The target is an ASCH domain-containing protein from Niallia, or possibly one domain of it. The site lies across several beta strands and nearby loops, including the start of the chain.

Target sequence: MMHYEMKLYDEYFELVRKKIKKYEIRLNDEKRKVIEKGDTINFSNYSFPNKYITVVVKEKQYFHSFEDILNYTPLNSIGFLGESIESALDKIYKIYNENEERKLGVILLKIEPILIKNTEYNKNTITI

Starting binder, a 77-residue minibinder: NEEDLSKEDKDFLKQVMPIFTRLLREGTPEDMKNFMDFLREAAKKRGADPEELAEIARNSKTEEEFKKAMIKALLKR

Folding the sequences together gives this model.
């Protein structure tokens, strides 16, 4: 079992914290291929670097495309609240390249939070 | 002794140490409960005592204390 560091945009970070977003999606690149059930991931927040959520990977599934994931999984549970599949795909392809998707495939990770820090204060300020 | 651990147990220790460090610094009672539940599940998969590992997390006051107790628990199986 291994521990990984990743990042989330604040919008999706908040949905994980609220336990609305229960799945993470990624290209099946070299860094993601090694992730297995029981591994842990620490998600930092792009906008608030001292916020983090540590999750455990409960399940991992491979798909040929993001569209296959969106047809398989409720969109709200991935973080696409009240969106169509088309709208969600438009957002996905602003981040990910379709050629790489075809080459590598994609993964669906079921995640569960085990540790949450949702504040931006410095612990060292308190110590002194 | 840490060098006496299997590769799987060394990897597990590497997995849990950063999580425990964060828990000590900033963890809530809910975070402790969730980490203890994680340790129980991990212990079952590894043939370790689920409650022993969970209690190590609850009782350890430092990273060093946690690390030593975890190594001892993993070696005795």
């Amino acid at each position: 079992m291994m521990h990984y560091e990743m990042k989330l945009y604040d919008e999706y970070f908040e949905l994980v914290r609220k336990k609305i977003k229960k799945y993470e999606i990624r290209l099946n690149d070299e860094k993601r291929k090694v992730i297995e059930k029981g591994d842990t991931i620490n998600f930092s927040n792009y906008s608030f670097p001292n916020k983090y959520i540590t999750v455990v990977v409960k399940e991992k599934q491979y798909f040929h495309s993001f569209e296959d994931i969106l047809n398989y999984t409720p969109l709200n549970s991935i973080g696409f609240l009240g969106e169509s599949i088309e709208s969600a795909l438009d957002k996905i392809y602003k981040i990910y390249n379709e050629n790489e998707e075809r080459k590598l495939g994609v993964i669906l990770l079921k995640i569960e939070p085990i540790l949450i820090k949702n504040t931006e204060y410095n612990k060292n300020t308190i110590t002194i | 002794n840490e060098e006496d651990l299997s590769k799987e147990d060394k990897d597990f220790l590497k997995q849990v140490m950063p999580i425990f460090t964060r828990l000590l610094r900033e963890g809530t009672p809910e975070d402790m409960k969730n980490f203890m539940d994680f340790l129980r599940e991990a212990a079952k998969k590894r043939g370790a005592d689920p409650e022993e590992l969970a209690e190590i997390a609850r009782n350890s006051k430092t990273e060093e204390e946690f690390k030593k107790a975890m190594i001892k628990a993993l070696l005795k199986r």

The binder met the site with its first two helices. Every structure and every shift in binding described here came from computation, with nothing measured. Each step made one or two substitutions in the incumbent, the best design up to that point.

The first step paired Q15W with F38S. In helix 1, Q15 had hydrogen-bonded to the target's T40 and the backbone of M2 and G38. In helix 2, F38 had rested on the target's T40, V56 and I114. The variant scored far below the starting design, and no reliable pose emerged. Losing a polar anchor, losing a hydrophobic one, or both could explain it.

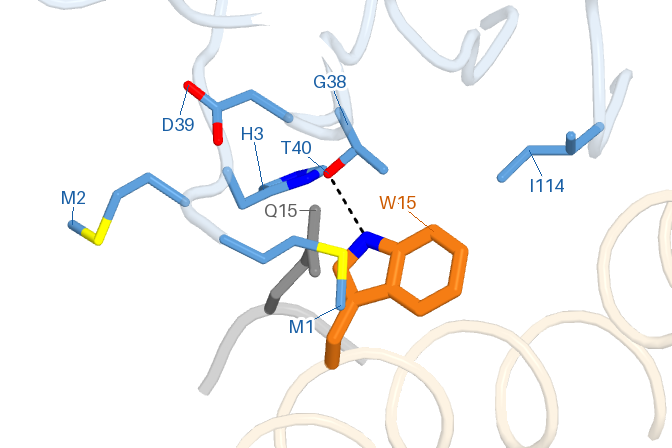
Q15W near the target's M1, M2, H3, G38 and T40, with the old side chain gray, the new one orange and target residues blue. Here and below, any dashes link polar atoms that lie close in one sampled model; the text goes by what most predictions agree on, which may be fewer bonds.

Next came R22L and R25W, both in helix 1. R22 had formed a salt bridge with the target's E5, hydrogen-bonded to N42 and leaned on Y52 and L115, while R25 had no lasting contact. The predicted effect was negative. Leucine kept only the target's L115, tryptophan found no steady partner, and the binder's E26 lost its hydrogen bond to the target's Y52. The missing polar network was the likelier cause, though the substitutions were not separated.

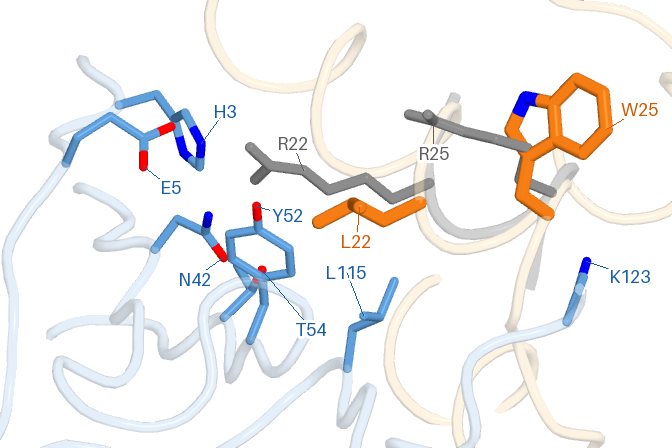
R22L and R25W with the target's E5, N42, Y52 and L115.

K45R changed a helix 2 lysine that had only grazed the target's K37 and G38. It outperformed the incumbent in silico and took its place. Arginine brushed the target's M1 and G38, contacts too faint to explain the gain.

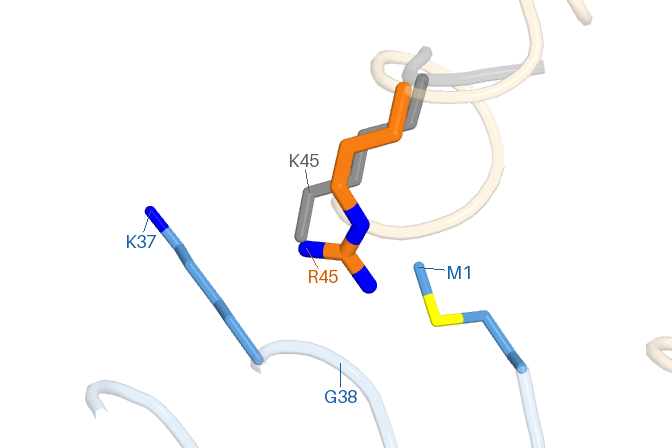
K45R beside the target's M1, K37 and G38.

Q15A and V16I were then tried together. Q15 had been hydrogen-bonded to the target's M2, G38 and T40, while its neighbor V16 had no regular partner. The pair scored below the incumbent. Alanine still touched the target's M1 and M2, and isoleucine skimmed M1. A methyl group cannot replace an amide's hydrogen bonds, which probably mattered more than the new contacts the binder's F12 and F38 made with the target's M1.

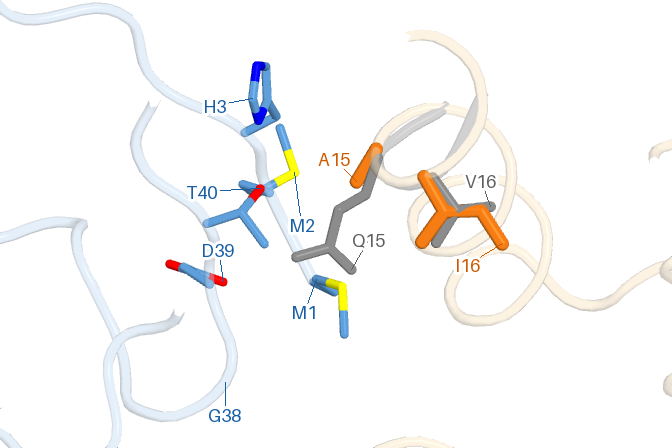
Q15A and V16I near the target's M1, M2, G38 and T40.

The following step combined I19L and E26K in helix 1. I19 had nestled among the target's H3, T40, T54 and I114, and E26 had a hydrogen bond to the target's Y52 and a salt bridge to K117. The predicted effect was strongly negative. Leucine lay against the target's T54 and L115, while lysine merely grazed Y121. Altered branching may have spoiled the fit at 19, and the reversed charge at 26 may have been repelled by the target's K117.

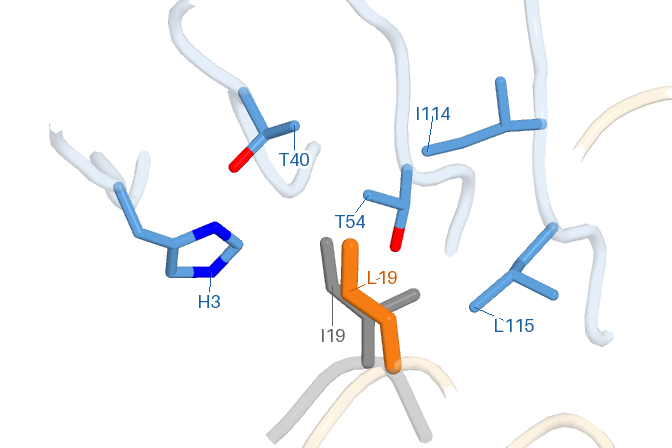
I19L among the target's H3, T40, T54, I114 and L115.

Q15L came with D31I. Q15 had supplied its hydrogen bonds around the target's T40, while D31, in helix 2, had touched the target's L115 and hydrogen-bonded to the backbone of I116. The variant underperformed badly in silico and had no trustworthy pose. Both new side chains were hydrocarbons, so they may have left backbone groups on the target without partners.

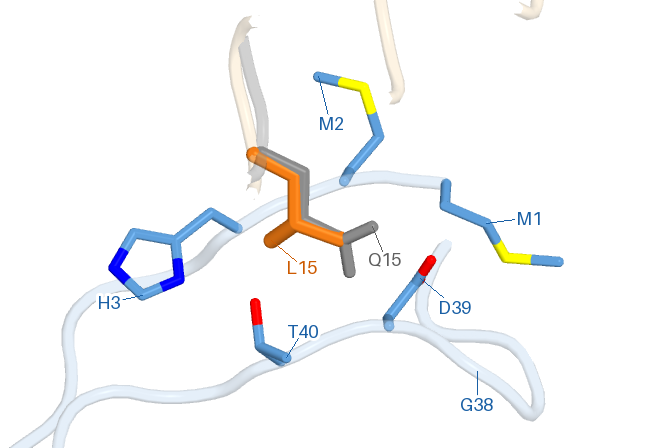
Q15L, laid onto the earlier design's pose, near the target's M2, G38 and T40.

P18I and R25K both fell in helix 1, where P18 had rested against the target's H3 and R25 had no steady contact. This pair scored above the incumbent and was carried forward. Isoleucine stayed on the target's H3, though the binder's I19 lost touch with it, and lysine just reached the target's N122 and N124. Removing a proline may have steadied the helix, but neither substitution could take the credit alone.

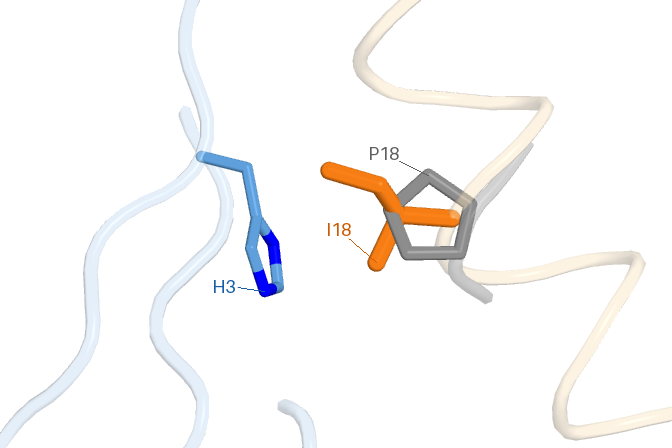
P18I next to the target's H3.

E30Q removed the charge from a helix 2 residue that had lightly touched the target's K19. The predicted effect was neutral, and the incumbent stayed. Glutamine made no lasting contact, suggesting that this glancing encounter had contributed little.

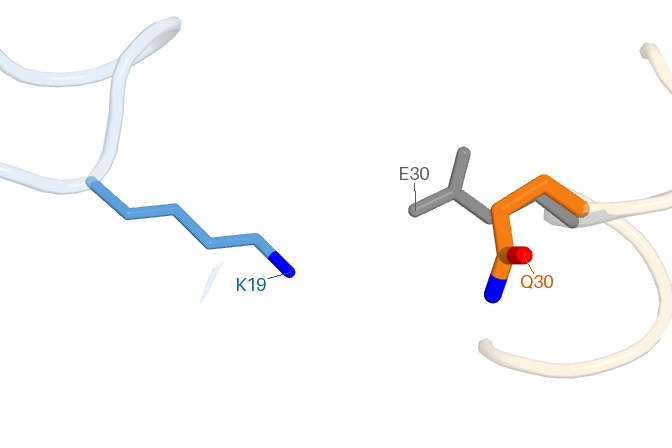
E30Q and the target's K19.

Q15N and N34Y followed. Q15 had its usual hydrogen bonds to the target's M2, G38 and T40, and N34, in helix 2, had lain against the target's I114. The design scored far below the incumbent, and its placement was uncertain. Asparagine retains the amide but is a carbon shorter and may have fallen short of its partners. The bulky tyrosine could equally have interfered.

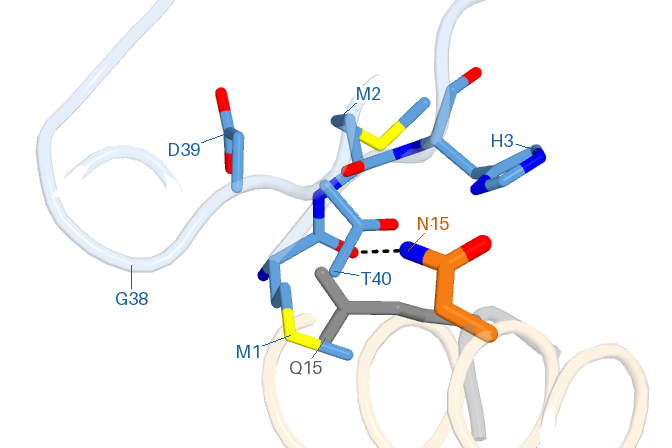
Q15N near the target's M2, G38 and T40.

N34D on its own put a charge on the residue next to the target's I114. It underperformed in silico. Aspartate kept that contact, so the contacts alone did not explain the loss. A carboxylate is costlier than an amide to pull out of water, which may have counted against it beside a hydrophobic residue.

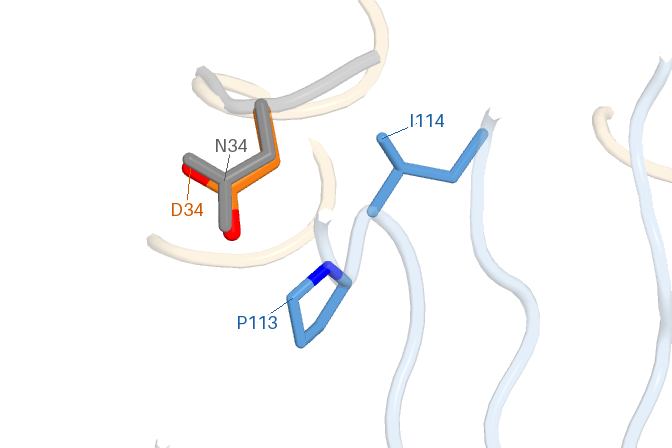
N34D beside the target's P113 and I114.

E26D shortened the acid that had hydrogen-bonded to the target's Y52 and formed a salt bridge with K117. The predicted effect was positive, and this variant became the incumbent. Aspartate kept the hydrogen bond and sat against both residues, although the salt bridge disappeared. The binder's R22 traded contact with the target's L115 for a hydrogen bond to H3, and the binder's K25 settled against the target's N122. The shorter side chain may have let this end of the helix fit more closely.

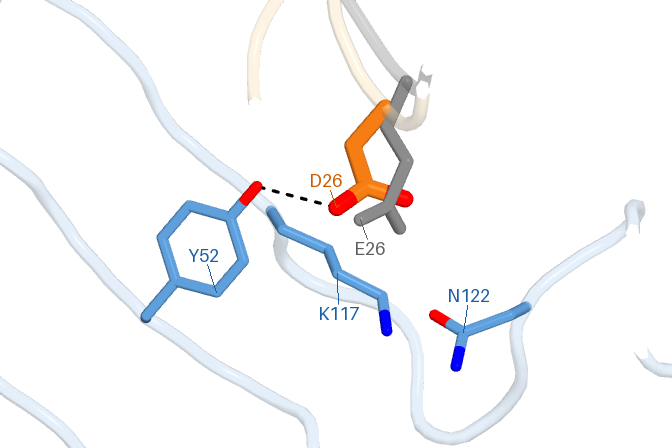
E26D with the target's Y52, K117 and N122.

F38L replaced the aromatic ring that had spanned the target's T40, V56 and I114. It scored far below the incumbent. Leucine reached only V56 of that patch, and the binder's D31 lost its hydrogen bond to the target's I116 backbone. The smaller side chain apparently covered too little surface to keep helix 2 well seated.

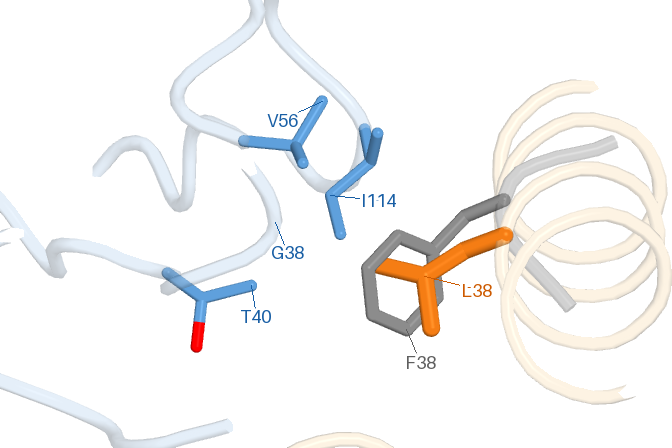
F38L facing the target's T40, V56 and I114.

F12I and N34F were made together. F12, in helix 1, had touched the target's M1, and N34 the target's I114. The predicted effect was negative. Each replacement kept the same partner, and the binder's A42 also met the target's M1, so the contacts offered no clear reason for the decline.

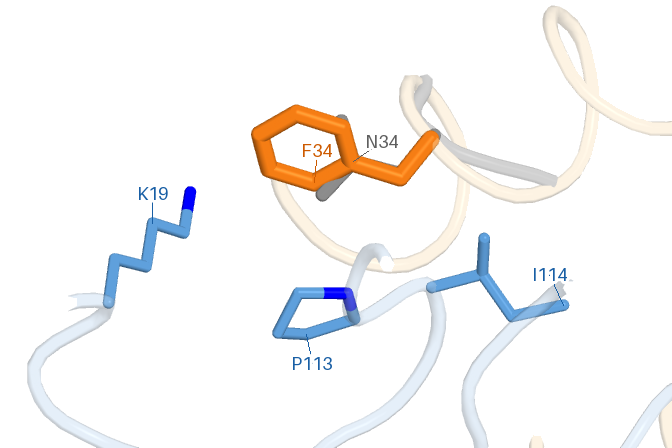
N34F near the target's K19, P113 and I114.

D26E and R45K restored two starting residues. D26 had engaged the target's Y52 and K117, and R45 had by now come to rest on the target's M1. The variant underperformed by a wide margin in silico. Glutamate regained the salt bridge to the target's K117, and lysine touched M1 and hydrogen-bonded to the backbone of K37. However, the binder's R22 lost its bond to the target's H3, and the binder's K25 left the target's N122. The result agreed with the earlier single substitutions and suggested that a new salt bridge can matter less than the fit around it.

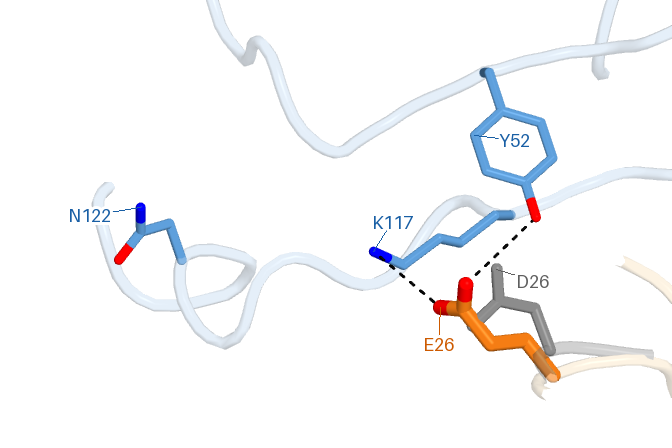
D26E with the target's Y52, K117 and N122.

F38M put a flexible chain in place of the ring lying on the target's T40, V56 and I114. The predicted effect was sharply negative. Methionine only skimmed those residues and the target's G38. Together with the leucine result, this suggested that the patch needed a broad, rigid ring and that hydrophobicity alone was not enough.

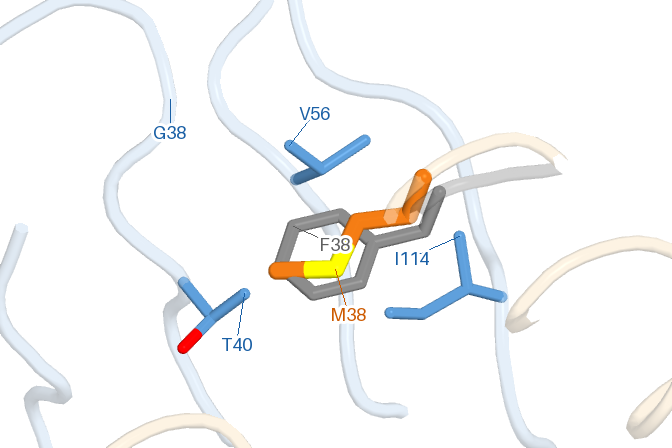
F38M facing the target's G38, T40, V56 and I114.

K25E reversed the charge of the residue resting on the target's N122. It scored below the incumbent. Glutamate found no steady partner, and the binder's D26 slipped off the target's Y52 surface while forming a salt bridge with K117. Lysine's reach may have helped, or a second acid beside the binder's D26 may have been unfavorable.

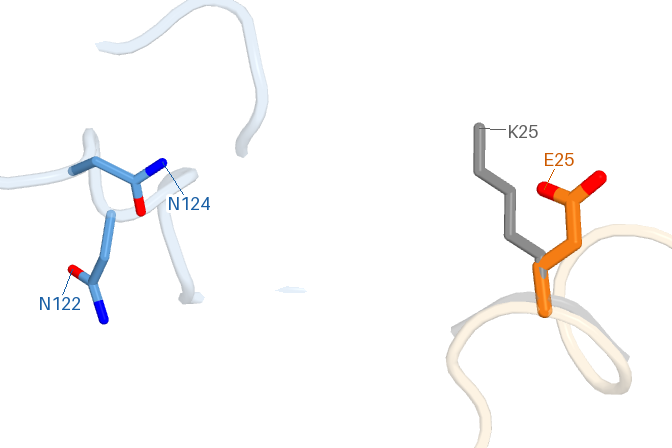
K25E near the target's N122 and N124.

R45F exchanged the arginine lying against the target's M1 for an aromatic residue. It scored about level with the incumbent, which was retained. Phenylalanine touched the target's M1 and K37, while the binder's K25 lost the target's N122. A positive charge seemed unnecessary at 45, and a large, flat end group may be what arginine and phenylalanine offered over lysine.

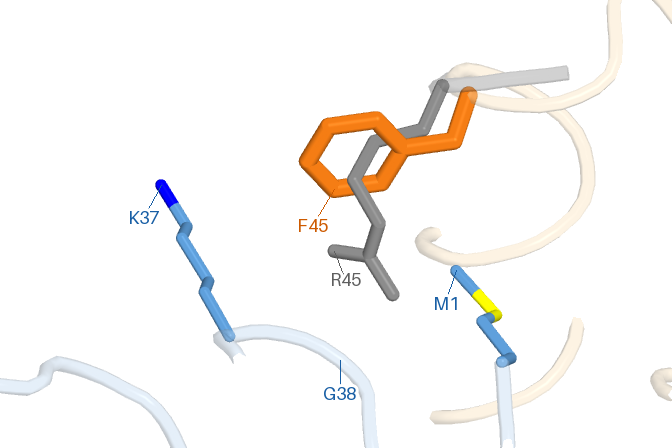
R45F beside the target's M1, K37 and G38.

The best design overall carried P18I, R25K, E26D and K45R. It scored far above the starting design, and its interface was predicted with confidence.

Final sequence: NEEDLSKEDKDFLKQVMIIFTRLLKDGTPEDMKNFMDFLREAAKRRGADPEELAEIARNSKTEEEFKKAMIKALLKR

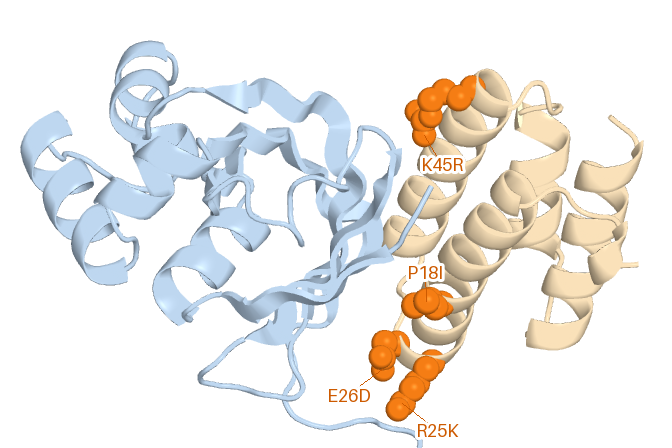
The whole final complex, with the target pale blue, the binder pale orange and side chains that differ from the start as orange spheres.

For this target, the predictions favor a hydrophobic center bordered by well-placed polar groups. The clearest preference was for phenylalanine at binder position 38, over the target's T40, V56 and I114, with I19 alongside. They also favor keeping Q15 for its bonds to the target's M2, G38 and T40, R22 for the target's E5, N42 and H3, and D31 for the target's I116 backbone. The evidence for binder positions 15, 19, 22 and 31 came only from paired substitutions, though every variant that changed them scored lower.

Toward the edges, the predictions favor a short acid at binder position 26 beside the target's Y52, a neutral asparagine at 34, and arginine or phenylalanine at 45 near the target's M1. Isoleucine at 18 and lysine at 25 helped as a pair, while position 30 tolerated losing its charge. The predictions argue against a smaller or more flexible side chain at 38, acids at 25 or 34, and trading hydrogen-bonding residues for hydrophobic ones.